Mutating a minibinder against a Terrisporobacter superoxide dismutase

The target is superoxide dismutase from Terrisporobacter, possibly a single domain of it: MAIIHGNKDNPSIRGEVLFYQLDDGVYIKAYIIGIPDTNSKGEPTKFHGFHIHERGDCTIDKSEDPFPSVGSHFNPNNNIHPFHSGDLPPILSANGIGILSVFTNSFRVIDILERSIILHEDRDDFTSQPSGMSGKKIACGVILPYHY

The starting binder is: LERRFRNARLIFERDGDRGRLTAQYARRLRRRFLRLNAENAALFLREAYGFDDVRLRIDDSGGRARVTVDFRAPDDDVSPETALAAFALYVRQR

Every structure and binding outcome here comes from computation, not experiment.

In the presence of the binder mutations A48V and R92N, predicted binding appears greatly diminished. Ala48, on the first helix, lies against the target's Phe47 and hydrogen-bonds through its backbone to target Arg123. Valine touches both but loses that bond, and binder Phe44 and Tyr49 lose Arg123 too. Asn92, in the tail, gives up arginine's contact with target Phe83. Either change could be responsible, and the start remains the parent sequence.

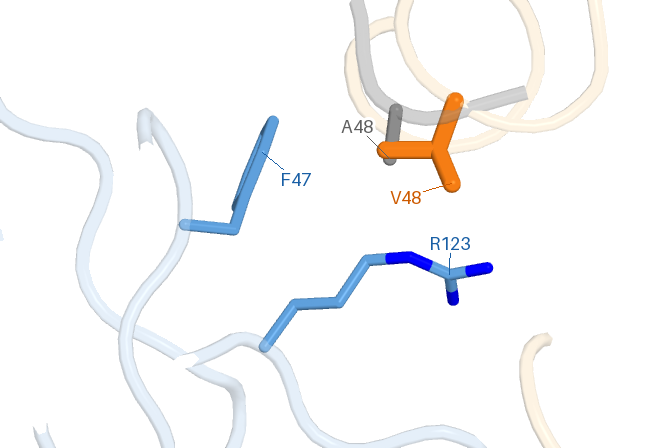
A48V beside target Phe47 and Arg123, with the old side chain gray, the new one orange and target residues blue. The close-ups each come from a single predicted structure, whose polar contacts are dashed; the text goes by what most predictions agree on, which may be fewer bonds.

For predicted binding, the next pair, F44L and L89V, is beneficial. Leu44 keeps phenylalanine's contacts with the target's Phe47, Pro90 and Phe126, though not Arg123. On the second helix, Val89 retains target Phe126 and adds Pro82 and Pro89. Smaller hydrophobic side chains may let the helices settle better against these rings. Both mutations enter the parent sequence.

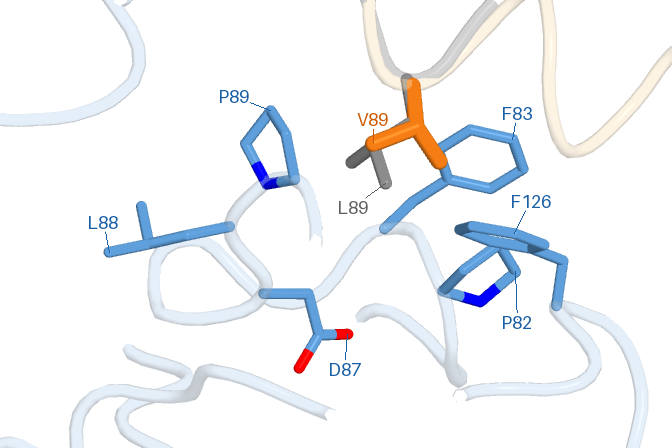
L89V among target Pro82, Phe83, Pro89 and Phe126.

As a result of L36F and A86L, modelled affinity drops sharply. Leu36 had rested on the target's Tyr27, Ser101 and Val102, and Ala86 on target Phe126. Both replacements are bulkier, so crowding is plausible, but the complex cannot be placed reliably enough to show it. Neither is kept.

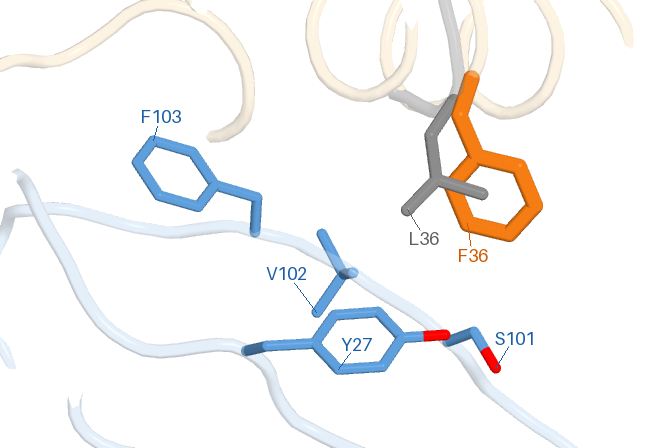
L36F near target Tyr27, Ser101, Val102 and Phe103.

With L43V and A48Q present, predicted binding appears enhanced. Val43 only grazes the target's Leu92, which leucine had contacted properly. Gln48 lies along target Phe47 and Arg123 and hydrogen-bonds to the backbone of Asp124, a reach alanine lacks. Binder Tyr49 also picks up target Phe126. The glutamine looks the likelier contributor, although it is not tested alone, and both carry forward.

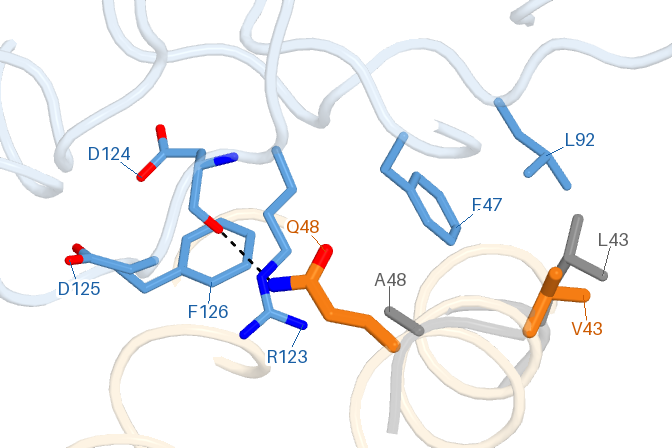
A48Q and L43V with target Phe47, Leu92, Arg123 and Asp124.

The pair A85D and Q93T is harmful to computed binding. Residue 85 shifts from the target's Pro82 to Phe83, placing a carboxylate against a nonpolar ring, probably at a cost in lost hydration. The shorter Thr93 loses glutamine's hydrogen bond to target Asn105, and binder Arg3, Tyr49 and Thr82 shed contacts. The parent sequence stands.

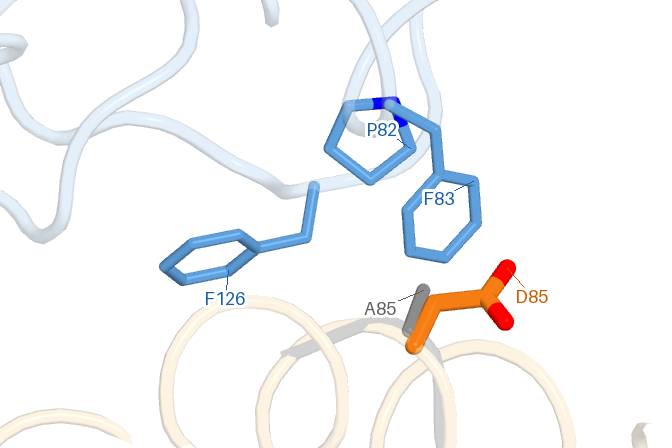
A85D next to target Pro82, Phe83 and Phe126.

Following R92A and R94M, both in the tail, predicted affinity increases. Ala92 abandons arginine's hydrogen bonds to the target backbone at Phe83, His84 and Asp87. Met94 keeps the backbone bond to target Asn105 and lays its flexible, nonpolar side chain on Phe103, while binder Gln93 now pairs backbone to backbone with Asn105. This new seating may outweigh the lost bonds. Both mutations are adopted.

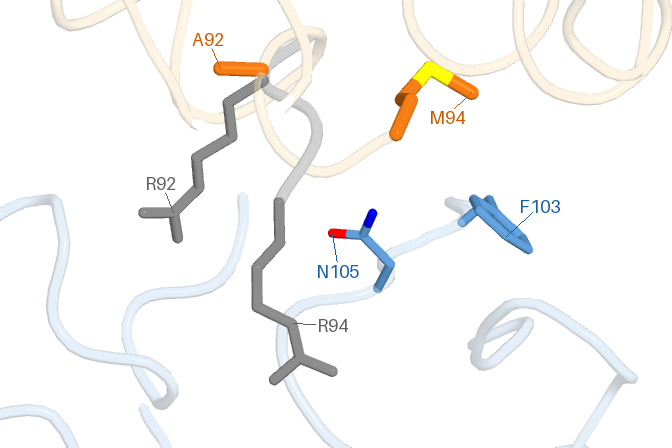
R94M and R92A near target Phe103 and Asn105, with the old binder superimposed on the new pose.

In the presence of F33I and V43L, modelled binding appears essentially unaffected. Phe33, on the first helix, spans the target's Leu22, Tyr27 and Phe103, whereas isoleucine reaches only Phe103. Leu43 recovers its contact with target Leu92. The changes may offset each other, or neither may matter much. The parent sequence is unchanged.

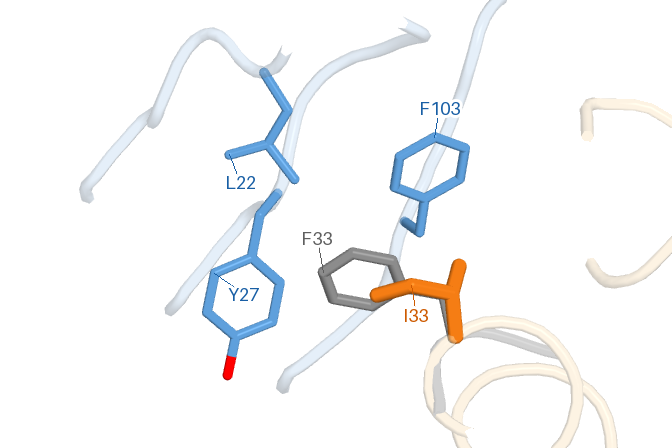
F33I facing target Leu22, Tyr27 and Phe103.

For predicted binding, Q48N with Y90F is very harmful. Asn48 still touches the target's Phe47 and Arg123 but, one methylene shorter, no longer bonds to Asp124. Phe90 keeps tyrosine's contact with target Pro89 and adds Pro90, which binder Leu44 loses. New hydrogen bonds from binder Arg6 to target Asn105 and Ser106 do not rescue the pair. Length at 48 may matter, though the missing hydroxyl at 90 could too. Both are dropped.

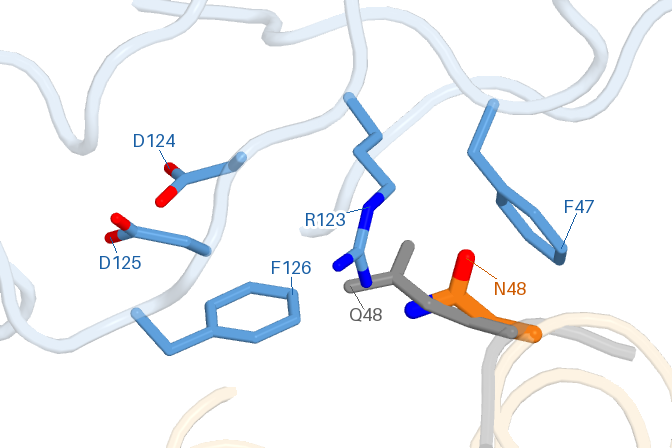
Q48N with target Phe47, Arg123 and Asp124.

As a result of F33W, L36V and V89W, computed affinity falls steeply. Trp33 touches the same target residues as phenylalanine, while Val36 keeps Val102 but loses Tyr27 and Ser101. Trp89 spreads over the target's Pro82, Asp87, Leu88, Pro89 and Val102 and bonds to the Asp87 backbone, yet leaves Phe126. Binder Tyr49 loses Phe126 as well, so the indole may be shifting the helices. None is retained.

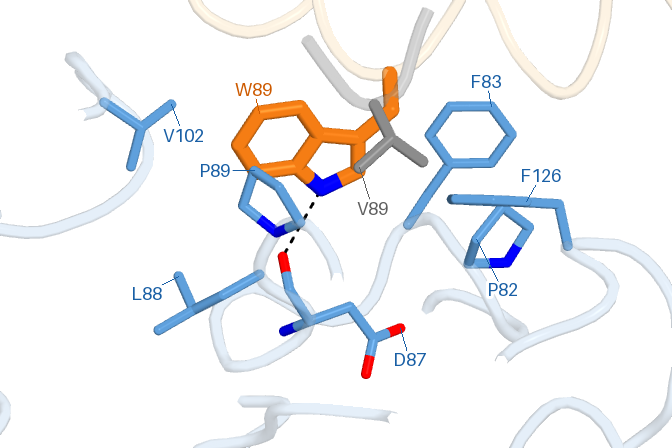
V89W among target Pro82, Asp87, Leu88, Pro89, Val102 and Phe126.

With F12P, D17S and Q93R in place, predicted binding appears enhanced. Positions 12, in a strand, and 17, in a loop, make no lasting target contact before or after. Arg93 preserves the backbone pairing with target Asn105 and adds hydrogen bonds to the backbone of Pro82, His84 and Asp87, much where Arg92 once reached. A guanidinium group suits such a cluster of carbonyls, although indirect effects from the other mutations remain possible. All three join the parent sequence.

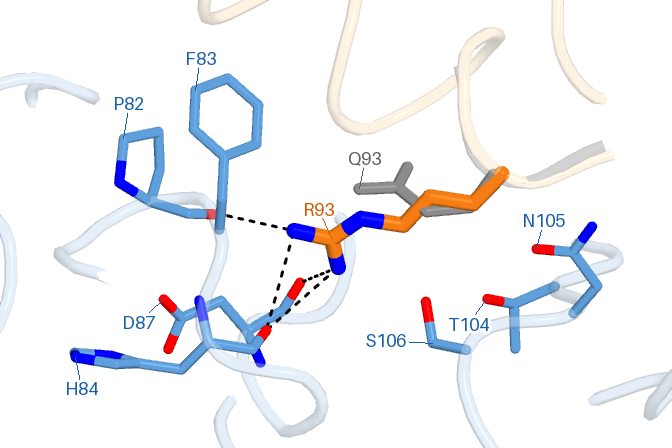
Q93R with target Pro82, His84, Asp87 and Asn105.

Q48F together with M94H is strongly detrimental to modelled binding. Phe48 contacts the target's Phe47, Arg123, Asp124 and Phe126, but glutamine's hydrogen bonds to Arg123 and Asp124 are gone. His94 loses methionine's contact with target Phe103 and its backbone bond to Asn105, merely brushing Asn105 and Ser106. Broader packing at 48 seems not to cover these losses, and the pair is discarded.

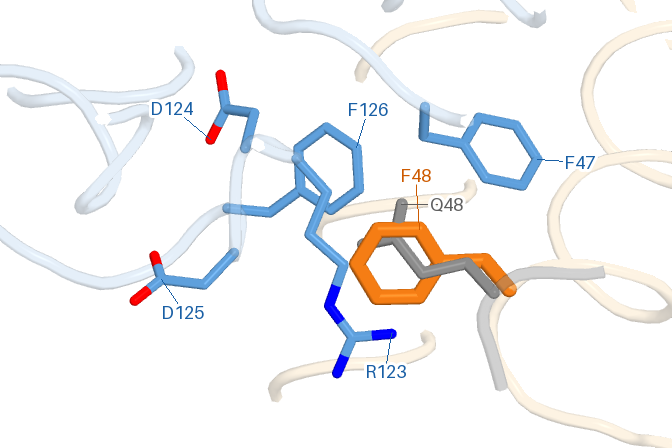
Q48F against target Phe47, Arg123, Asp124 and Phe126.

After R35E and E47A, both on the first helix, predicted affinity decreases greatly. Residue 35 has no stable target contact in either form. Ala47 still touches the target's Phe47 but cannot make glutamate's salt bridge to target Lys46. That is the most visible explanation, though the charge reversal at 35 could act indirectly. The parent sequence stays.

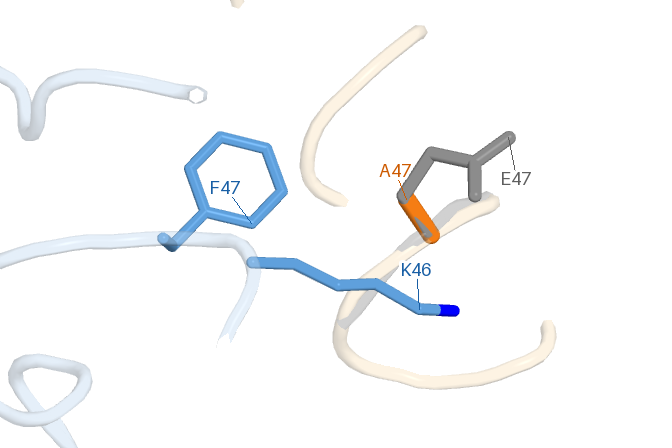
E47A beside target Lys46 and Phe47.

In the presence of Q48A and R93Q, which restore the starting residues, computed binding appears much diminished. Ala48 keeps target Phe47 and the backbone bond to Arg123 but cannot reach Asp124. Gln93 stays paired with target Asn105 and bonds to Ser106, but loses the backbone of Pro82, His84 and Asp87. This supports the value of the longer polar side chains without separating their shares, and they stay in the parent sequence.

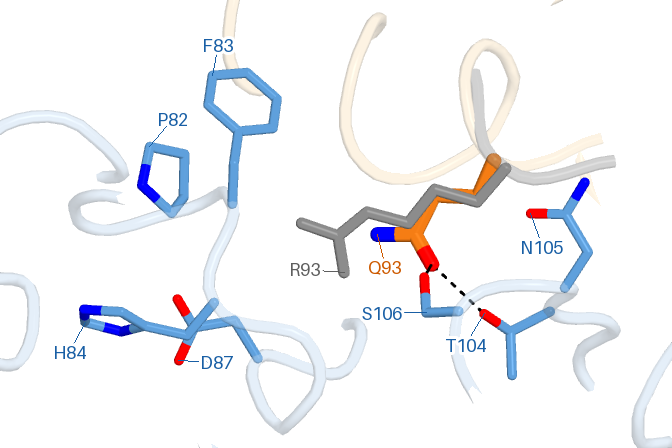
R93Q near target Pro82, His84, Asp87, Asn105 and Ser106.

For predicted binding, R6N with V89W is severely harmful. Loop residue 6 has no persistent target contact as arginine or asparagine. Trp89 bonds to the target backbone at Pro82 and Asp87 and touches Leu88 and Pro89, but again gives up valine's contact with Phe126. Two large losses with different partners suggest that tryptophan fits poorly here despite its extra contacts. Neither mutation is kept.

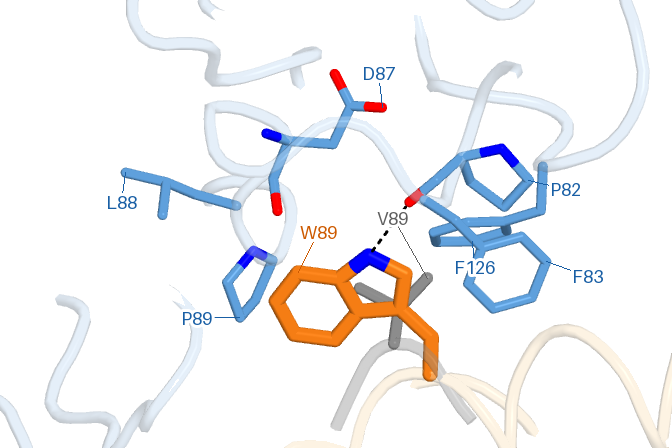
V89W with target Pro82, Asp87, Leu88, Pro89 and Phe126.

As a result of R30N, A85E and Y90L, modelled affinity falls markedly. Asn30, in a loop, loses arginine's salt bridge to the target's Asp24, and Glu85 loses alanine's contact with target Phe83. Leu90 still touches target Pro89, but binder Val89 comes away from Pro89 and Phe126. The blame cannot be divided, and none carries forward.

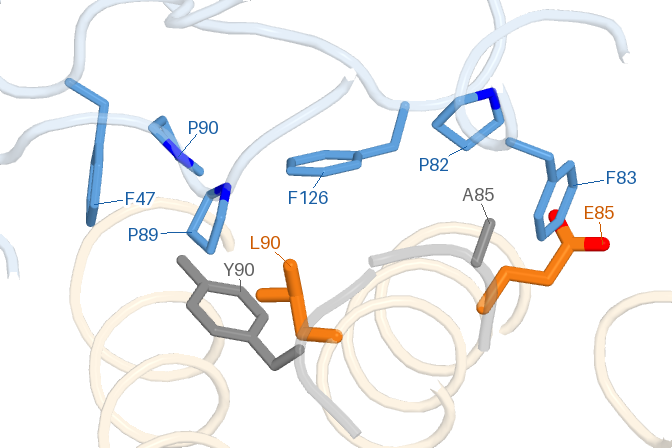
Y90L and A85E near target Phe83, Pro89 and Phe126.

The best design overall carries F12P, D17S, L43V, F44L, A48Q, L89V, R92A, Q93R and R94M. It has a confidently modelled interface and is predicted to bind far better than the start: LERRFRNARLIPERDGSRGRLTAQYARRLRRRFLRLNAENAAVLLREQYGFDDVRLRIDDSGGRARVTVDFRAPDDDVSPETALAAFAVYVARM

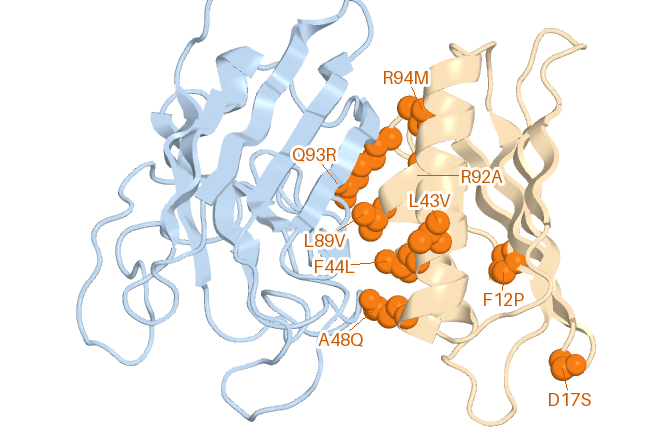
The whole final complex, with the target pale blue, the binder pale orange and side chains that differ from the start as orange spheres.

On this target, the predictions favor compact hydrophobic side chains against the rings of Phe47, Pro82, Pro89, Pro90 and Phe126, supplied by binder Leu44, Ala86 and Val89, with Tyr90 alongside. Binder Phe33, Leu36 and Met94 cover the target's nonpolar patch around Val102 and Phe103, though position 33 may tolerate isoleucine. Binder Arg3, Phe5, Ala85 and Ala88 meet target Phe83.

Around this packing, they favor long polar side chains that reach the target backbone: Gln48 to Asp124, and Arg93 to Pro82, His84 and Asp87. The best design also keeps salt bridges from binder Glu47 to target Lys46 and binder Arg30 to target Asp24, plus hydrogen bonds from binder Asn37 and Asn40 to the target's Phe103 and Ser101, positions never varied. With the caution that mutations always came in combination, the predictions argue against tryptophan at 89, acids at 85, added bulk at 36 and 86 together, replacing Gln48 or Tyr90, and removing either salt bridge.